# Side-chain swaps in a nanobody against a bacterial protein

The target was a bacterial carboxypeptidase regulatory-like domain-containing protein.

Target sequence: MLVNTLRLFTLSATLFAALITSCAPKDAPVYRFKIKVVAINEDGEPIALQNATVRATAPVVNAIPDFEGRSGVDGIVRDADGNDIFQYGLPAVLQITAQKGGNPPVVFGCSYLKLVPDSTATVEIVVQPYVEGVSGC

Starting nanobody sequence: EVQLVESGGGLVQPGGSLRLSCAASGFTFSSYNMSWVRQAPGKGLEWIGRIRTDGSTKYNPSLQSLVTISRDNSKNTLYLQMNSLRAEDTATYYCARLNIEENYFEYWGQGTTVTVSS

This is the structural model for those sequences.
């Protein structure tokens, strides 16, 4: 009587432990992105554009709040803590805008960036002279 | 206020020639380097070349044999001569002025459209 009950209890505990480990959920993918802002010099070459305001917008309702950052002397966009690689929790095609020179801006650029699971998506935004009624995405 | 007004575009047959003009106002034209750029439908910006205040020119190597940039400071006018035109030269053409401090294009006009078609 007691020996049979003890063996049944140990078999049940072993089954629960095996079920717990075999049912572990898979990690969700992480989406990363990095942004560089450039302008075009007199020789037609891209040059880093510092002090541009950059915004990234996702189309998904209740997504992580919109991103805003500024470009440094190397054109790389960083947050206030100096991070240059950003994360997003969902697949998306981000609309990314860059502008400089106030409101309205003097220069403006727009690009789209498709996020890739477990990878860092990169984009180089080329700004051009802002033309009211024409410039945009 | 700075203004740049491109003109002289239109329909031209392959192998033809066209001269574009850019009328500048609102700044001392003779003190600024000037450039030509173009954008074909659905494509990115393509740099054509620039001319400096001393008259020296530099061109996109892929266009160098087809284009000539000149300026007339007495008329505040920039010119682009294009020869041996091809269908791929169909684009909107813009003249551009740099931001003098940071050396990037800060101004361009509304553009003039060139269509190369038989």
């Amino acid at each position: 009587m007691l020996v049979n009950t003890l063996r049944l209890f140990t078999l049940s505990a072993t089954l629960f432990a095996a079920l717990i480990t075999s049912c572990a959920p898979k990690d969700a993918p992480v989406y990363r992105f990095k942004i560089k802002v450039v302008a075009i010099n007199e020789d037609g070459e891209p040059i880093a554009l510092q002090n541009a305001t950059v915004r990234a917008t996702a189309p998904v309702v209740n997504a992580i709040p919109d991103f805003e950052g500024r470009s440094g002397v190397d054109g790389i966009v960083r947050d206030a803590d100096g991070n240059d690689i950003f994360q997003y929790g969902l697949p998306a095609v981000l609309q990314i805008t860059a502008q400089k020179g106030g409101n309205p801006p003097v220069v403006f650029g727009c690009s789209y960036l498709k996020l890739v699971p477990d990878s860092t998506a990169t984009v180089e935004i080329v700004v051009q002279p802002y033309v009211e009624g024409v410039s945009g995405c | 206020e700075v203004q740049l007004v491109e003109s002289g575009g239109g329909l031209v047959q392959p192998g033809g020639s066209l001269r574009l003009s850019c009328a500048a106002s609102g700044f001392t034209f003779s003190s600024y380097n000037m450039s030509w750029v173009r954008q074909a439908p659905g494509k990115g910006l393509e740099w054509i070349g620039r001319i400096r205040t001393d008259g020296s020119t530099k061109y996109n190597p892929s266009l160098q044999s087809l284009v000539t940039i000149s300026r007339d400071n007495s008329k505040n006018t920039l010119y682009l001569q294009m020869n041996s035109l091809r269908a791929e030269d169909t684009a909107t053409y813009y003249c551009a002025r740099l931001n003098i401090e940071e050396n990037y294009f800060e101004y361009w006009g509304q553009g003039t459209t060139v269509t190369v078609s038989s």

All structures and outcomes described here were computed, and none was confirmed by experiment.

## CDR3 near the target's Ile40 and Glu42

The first candidate, with arginine in place of Leu98 in the binder's CDR3 loop, gained a great deal of predicted affinity. Leucine had rested against the target's Glu42, and arginine kept that contact while adding a salt bridge. The binder's Asn33 and Ser35 also made new contacts with Glu42, although its Lys58 lost a salt bridge to the target's Asp43. Fuller engagement of Glu42 may explain the gain. This candidate became the parent, the design on which further swaps were made.

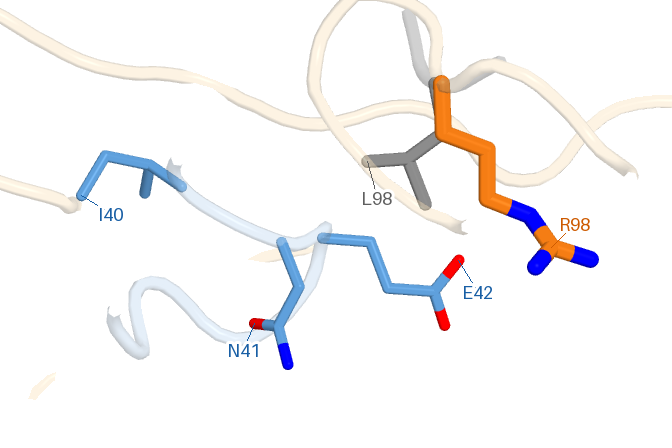
Arginine (orange) in place of the binder's Leu98 (gray), with the target's Ile40, Asn41 and Glu42 in blue. These views use one predicted model apiece and draw its polar contacts as dashes; the text goes by what most predictions agree on, which may be fewer bonds.

With aspartate in place of Asn103 in CDR3, the binder was expected to bind less tightly. Asparagine had only grazed the target. Aspartate settled against the target's Asn41 but brought a negative charge close to Glu42. The binder also lost the Arg50 salt bridge and Ser35 hydrogen bond to Glu42, along with Phe105's backbone hydrogen bond to the target's Ile40. The parent was kept.

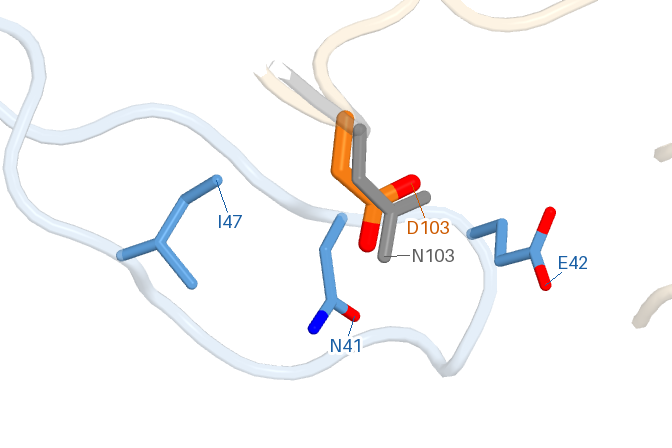
Aspartate in place of Asn103, beside the target's Asn41, Glu42 and Ile47.

If glutamate was put in place of Asn103 instead, the binder was predicted to bind the target worse than the parent did. Like asparagine, it made little contact. The binder's Gln39 gained a hydrogen bond to the target's Gln128, but its Tyr104 left the target's Ala39, and the same Arg50 and Ser35 bonds disappeared. Both acids seemed to disturb the network around Glu42, and Asn103 stayed.

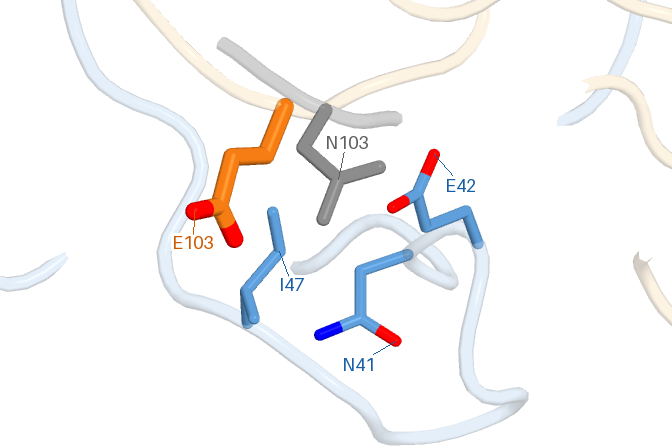
Glutamate in place of Asn103, beside the target's Asn41, Glu42 and Ile47.

The candidate with isoleucine in place of Phe105 in CDR3 gained modelled affinity. Isoleucine preserved the backbone hydrogen bond to the target's Ile40 and the packing against Ile40 and Pro129, giving up the ring's contacts with Asn41 and Glu42. Meanwhile, the binder's Asn103 and Tyr107 came to rest on the target's Glu42 and Val106, respectively. The smaller side chain may have let its neighbours settle closer. This became the parent.

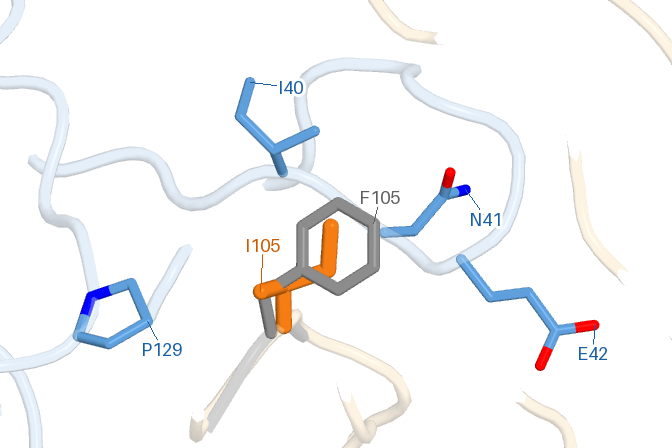
Isoleucine in place of Phe105, with the target's Ile40, Asn41, Glu42 and Pro129.

## CDR3 near the target's Lys100 and Leu49

With asparagine in place of Glu102, the binder was expected to bind far less tightly. Glutamate had formed a salt bridge with the target's Lys100 and a hydrogen bond with its Gln50. The candidate could not be placed reliably on the target, so its contacts were unknown, but a shorter, neutral amide would presumably forfeit the charge pairing. Glu102 was retained.

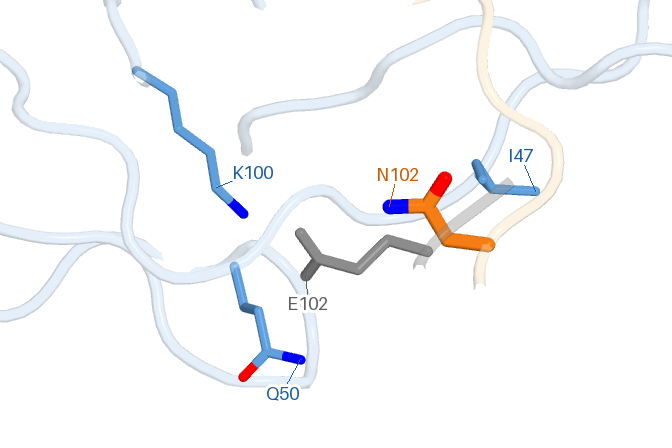
Asparagine in place of Glu102, overlaid on the parent's pose near the target's Ile47, Gln50 and Lys100.

If glutamate was put in place of Tyr104, the binder was predicted to bind much worse. Tyrosine had covered a hydrophobic patch formed by the target's Ala39, Leu49 and Val107. Again no trustworthy arrangement of the complex emerged. A likely reason was the cost of stripping water from a charged group to lay it on a nonpolar surface. The swap was dropped.

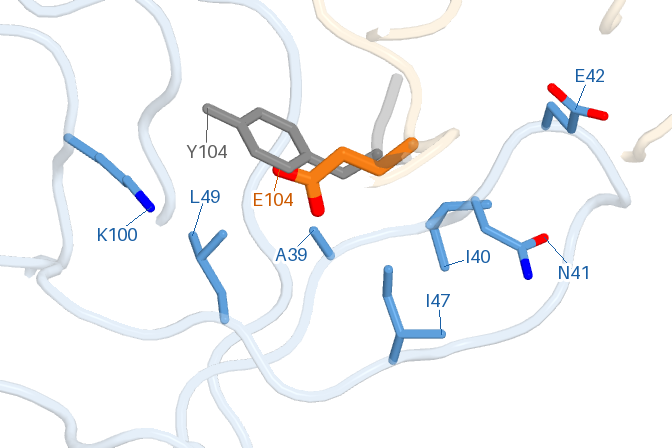
Glutamate in place of Tyr104, overlaid on the parent's pose with the target's Ala39, Ile47, Leu49 and nearby residues.

## The two ends of CDR3

The candidate with isoleucine in place of Arg98 gained predicted affinity. Isoleucine still lay against the target's Glu42, without the salt bridge. The binder's Lys58 gained packing on the target's Asp43, while its Asn33 and Glu106 lost packing on the target's Glu42 and Val106, respectively. Position 98 evidently did not need a charge. Shape may have mattered, though the contacts did not explain why isoleucine outdid arginine when leucine had not. The new parent carried Ile98 and Ile105.

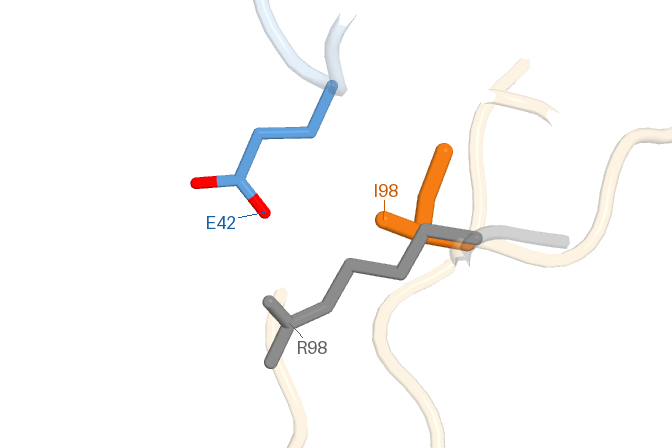
Isoleucine in place of Arg98, next to the target's Glu42.

With asparagine in place of Ile98, the binder was expected to bind much less tightly. Asparagine scarcely reached the target's Glu42. The binder's Asn103 gained a backbone hydrogen bond to that residue, but its Tyr104 lost contact with the target's Val107. A small polar side chain probably filled this space less well than isoleucine, which stayed.

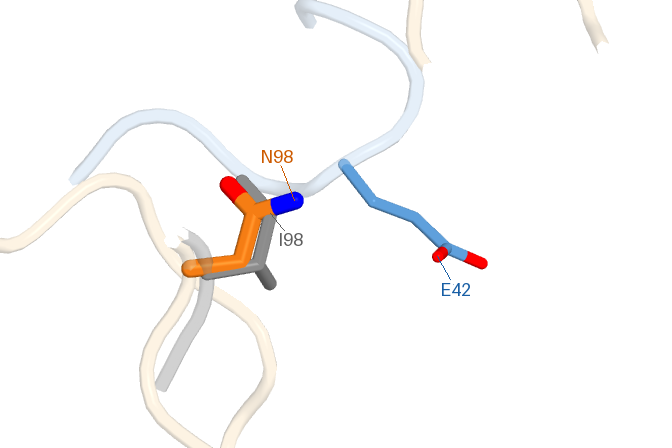
Asparagine in place of Ile98, next to the target's Glu42.

If leucine was put in place of Ile105, the binder was computed to bind worse. Both isomers made the backbone hydrogen bond to the target's Ile40 and touched Ile40 and Pro129, so the contacts offered no explanation. Isoleucine branches nearer the backbone, which may have favored an extended conformation beside the target's strand. The parent stood.

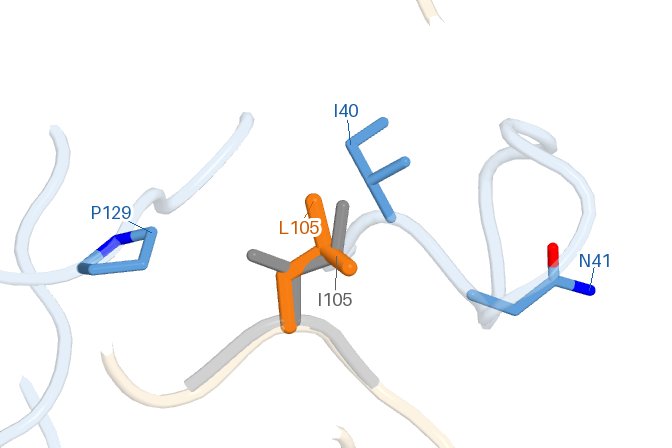
Leucine in place of Ile105, with the target's Ile40, Asn41 and Pro129.

The candidate with glycine in place of Glu106 lost much of its predicted affinity. Both residues only brushed the target's Val106, Val107 and Pro129, so direct contacts did not account for the drop. Glycine allows a backbone unusual freedom and may have loosened CDR3. The swap was not kept.

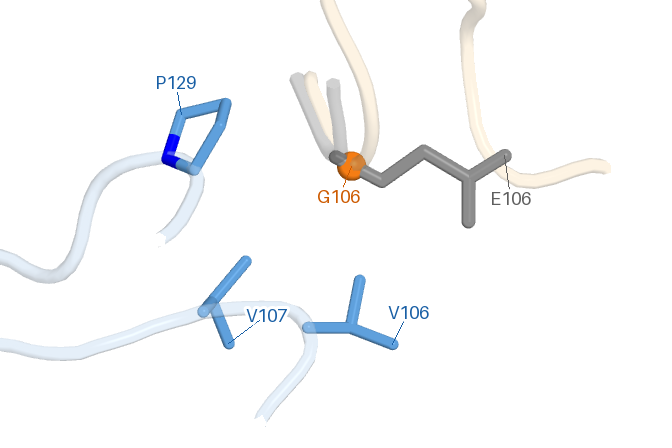
Glycine in place of the binder's Glu106, near the target's Val106, Val107 and Pro129.

## Around the target's acidic loop and hydrophobic patch

With tyrosine in place of Arg52 in CDR2, the binder was expected to bind far less tightly. Arginine had formed a salt bridge with the target's Glu42, whereas tyrosine found no stable contact. Hydrogen bonds to Glu42 rearranged: the binder's Asn33 lost its bond, Ser35 gained a bond, and Trp47 switched from the backbone to the side chain. Trp47 also left the target's Gly44. The new contacts apparently could not replace the charge pair, and Arg52 remained.

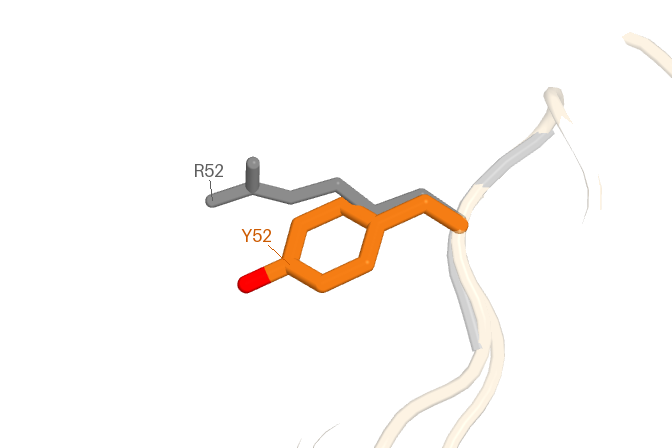
Tyrosine in place of Arg52, with the parent overlaid on the new pose and no target residue near enough to draw.

If asparagine was put in place of Ser35 in CDR1, the binder was predicted to bind worse. Serine had hardly met the target's Glu42, and asparagine pressed against it. However, the binder's Arg50 lost its salt bridge to Glu42, and Asn103 lost its packing there. The larger side chain may have crowded more useful partners, and the parent was kept.

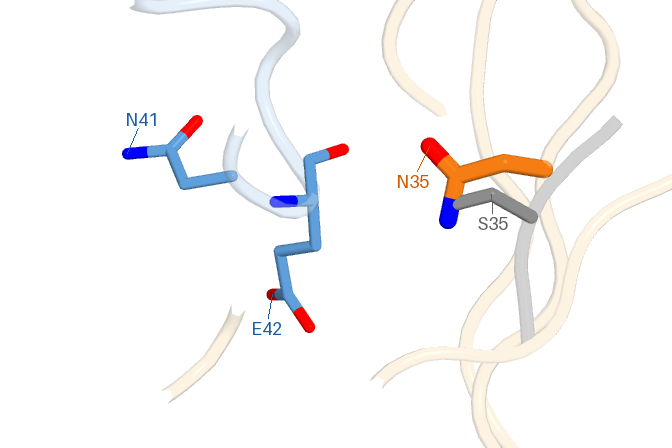
Asparagine in place of Ser35, near the target's Asn41 and Glu42.

The candidate with valine in place of Tyr104 in CDR3 suffered a large loss of modelled affinity. Valine still touched the target's Ala39 but traded Leu49 and Val107 for Ile40 and Ile47. Although hydrophobic, it was probably too short to span the patch, and it was set aside.

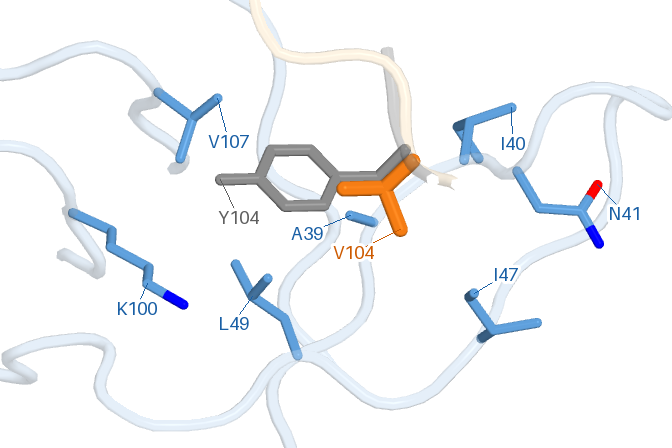
Valine in place of Tyr104, among target residues including Ala39, Ile40, Ile47, Leu49 and Val107.

With glutamate in place of Arg50 in CDR2, the binder was expected to bind much less tightly. Arginine had formed salt bridges with the target's Glu42 and Asp43. Glutamate still touched Glu42 but set a negative charge beside both acids, and the binder shifted on the target. Repulsion replacing attraction was the likely cause. Arg50 stayed.

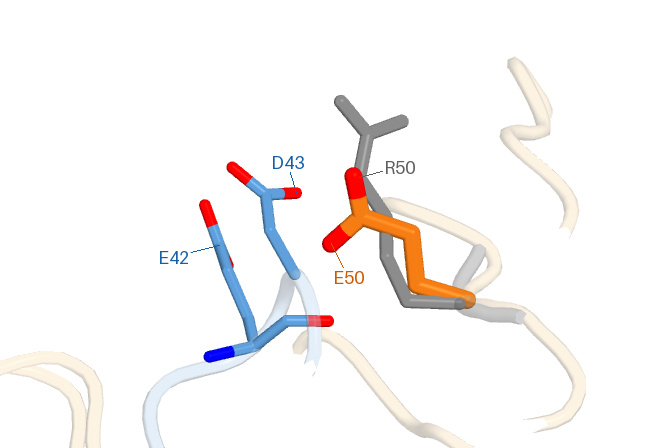
Glutamate in place of Arg50, facing the target's Glu42 and Asp43.

If arginine was put in place of Lys58 in CDR2, the binder was predicted to bind about equally well. Each residue lay against the target's Asp43 and formed a salt bridge with it, suggesting that either positive side chain served. The parent kept its lysine.

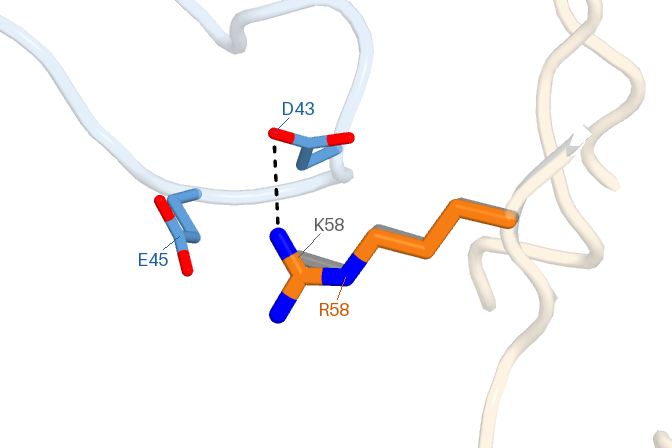
Arginine in place of Lys58, near the target's Asp43 and Glu45.

The candidate with isoleucine in place of Tyr104 lost predicted affinity. Isoleucine contacted the target's Ala39 and Ile47 but missed Leu49 and Val107, which tyrosine had reached. The loss was milder than with valine, consistent with a preference for hydrophobic bulk, and Tyr104 was retained.

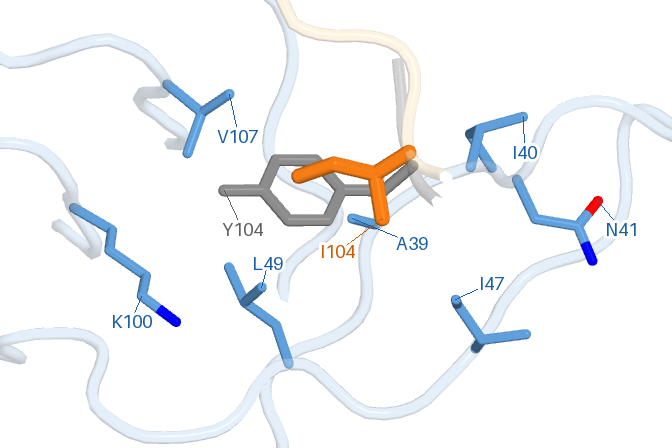
Isoleucine in place of Tyr104, among target residues including Ala39, Ile47, Leu49 and Val107.

## The interface as a whole

The best design carried isoleucine in place of both Leu98 and Phe105. It was predicted to bind far better than the starting nanobody, with a confidently modelled interface.

Final sequence: EVQLVESGGGLVQPGGSLRLSCAASGFTFSSYNMSWVRQAPGKGLEWIGRIRTDGSTKYNPSLQSLVTISRDNSKNTLYLQMNSLRAEDTATYYCARINIEENYIEYWGQGTTVTVSS

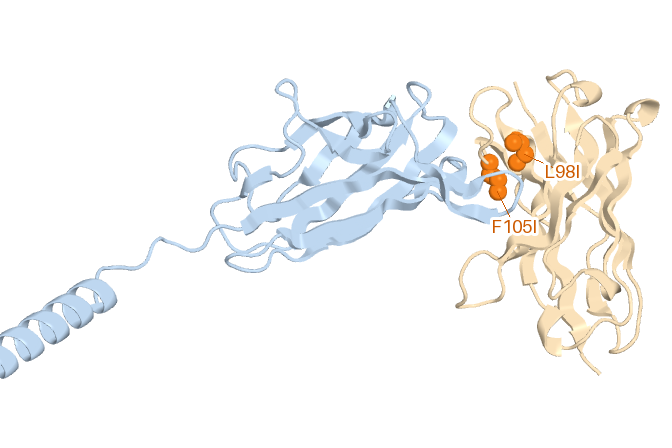
The final complex, with the target pale blue, the binder pale orange and the changed side chains, Ile98 and Ile105, as orange spheres.

The predictions favored a binder that met the target's Glu42 and Asp43 with positive charge: arginine at binder positions 50 and 52, and lysine or arginine at 58. The binder's Asn33 and Trp47 added hydrogen bonds to that loop. In CDR3, the predictions favored glutamate at 102 opposite the target's Lys100, and tyrosine at 104 across the target's Ala39, Leu49 and Val107. Isoleucine was the best residue tried at 98, against the target's Glu42, and at 105, against its Ile40 and Pro129. The binder's Tyr107 and Trp108 extended the packing but were never varied.

The swaps to avoid, by the same predictions, were acids at binder positions 50, 103 or 104, loss of charge at 52 or 102, smaller aliphatic side chains at 104, asparagine at 35 or 98, and glycine at 106. Even leucine was not an equal substitute for isoleucine at 98 or 105.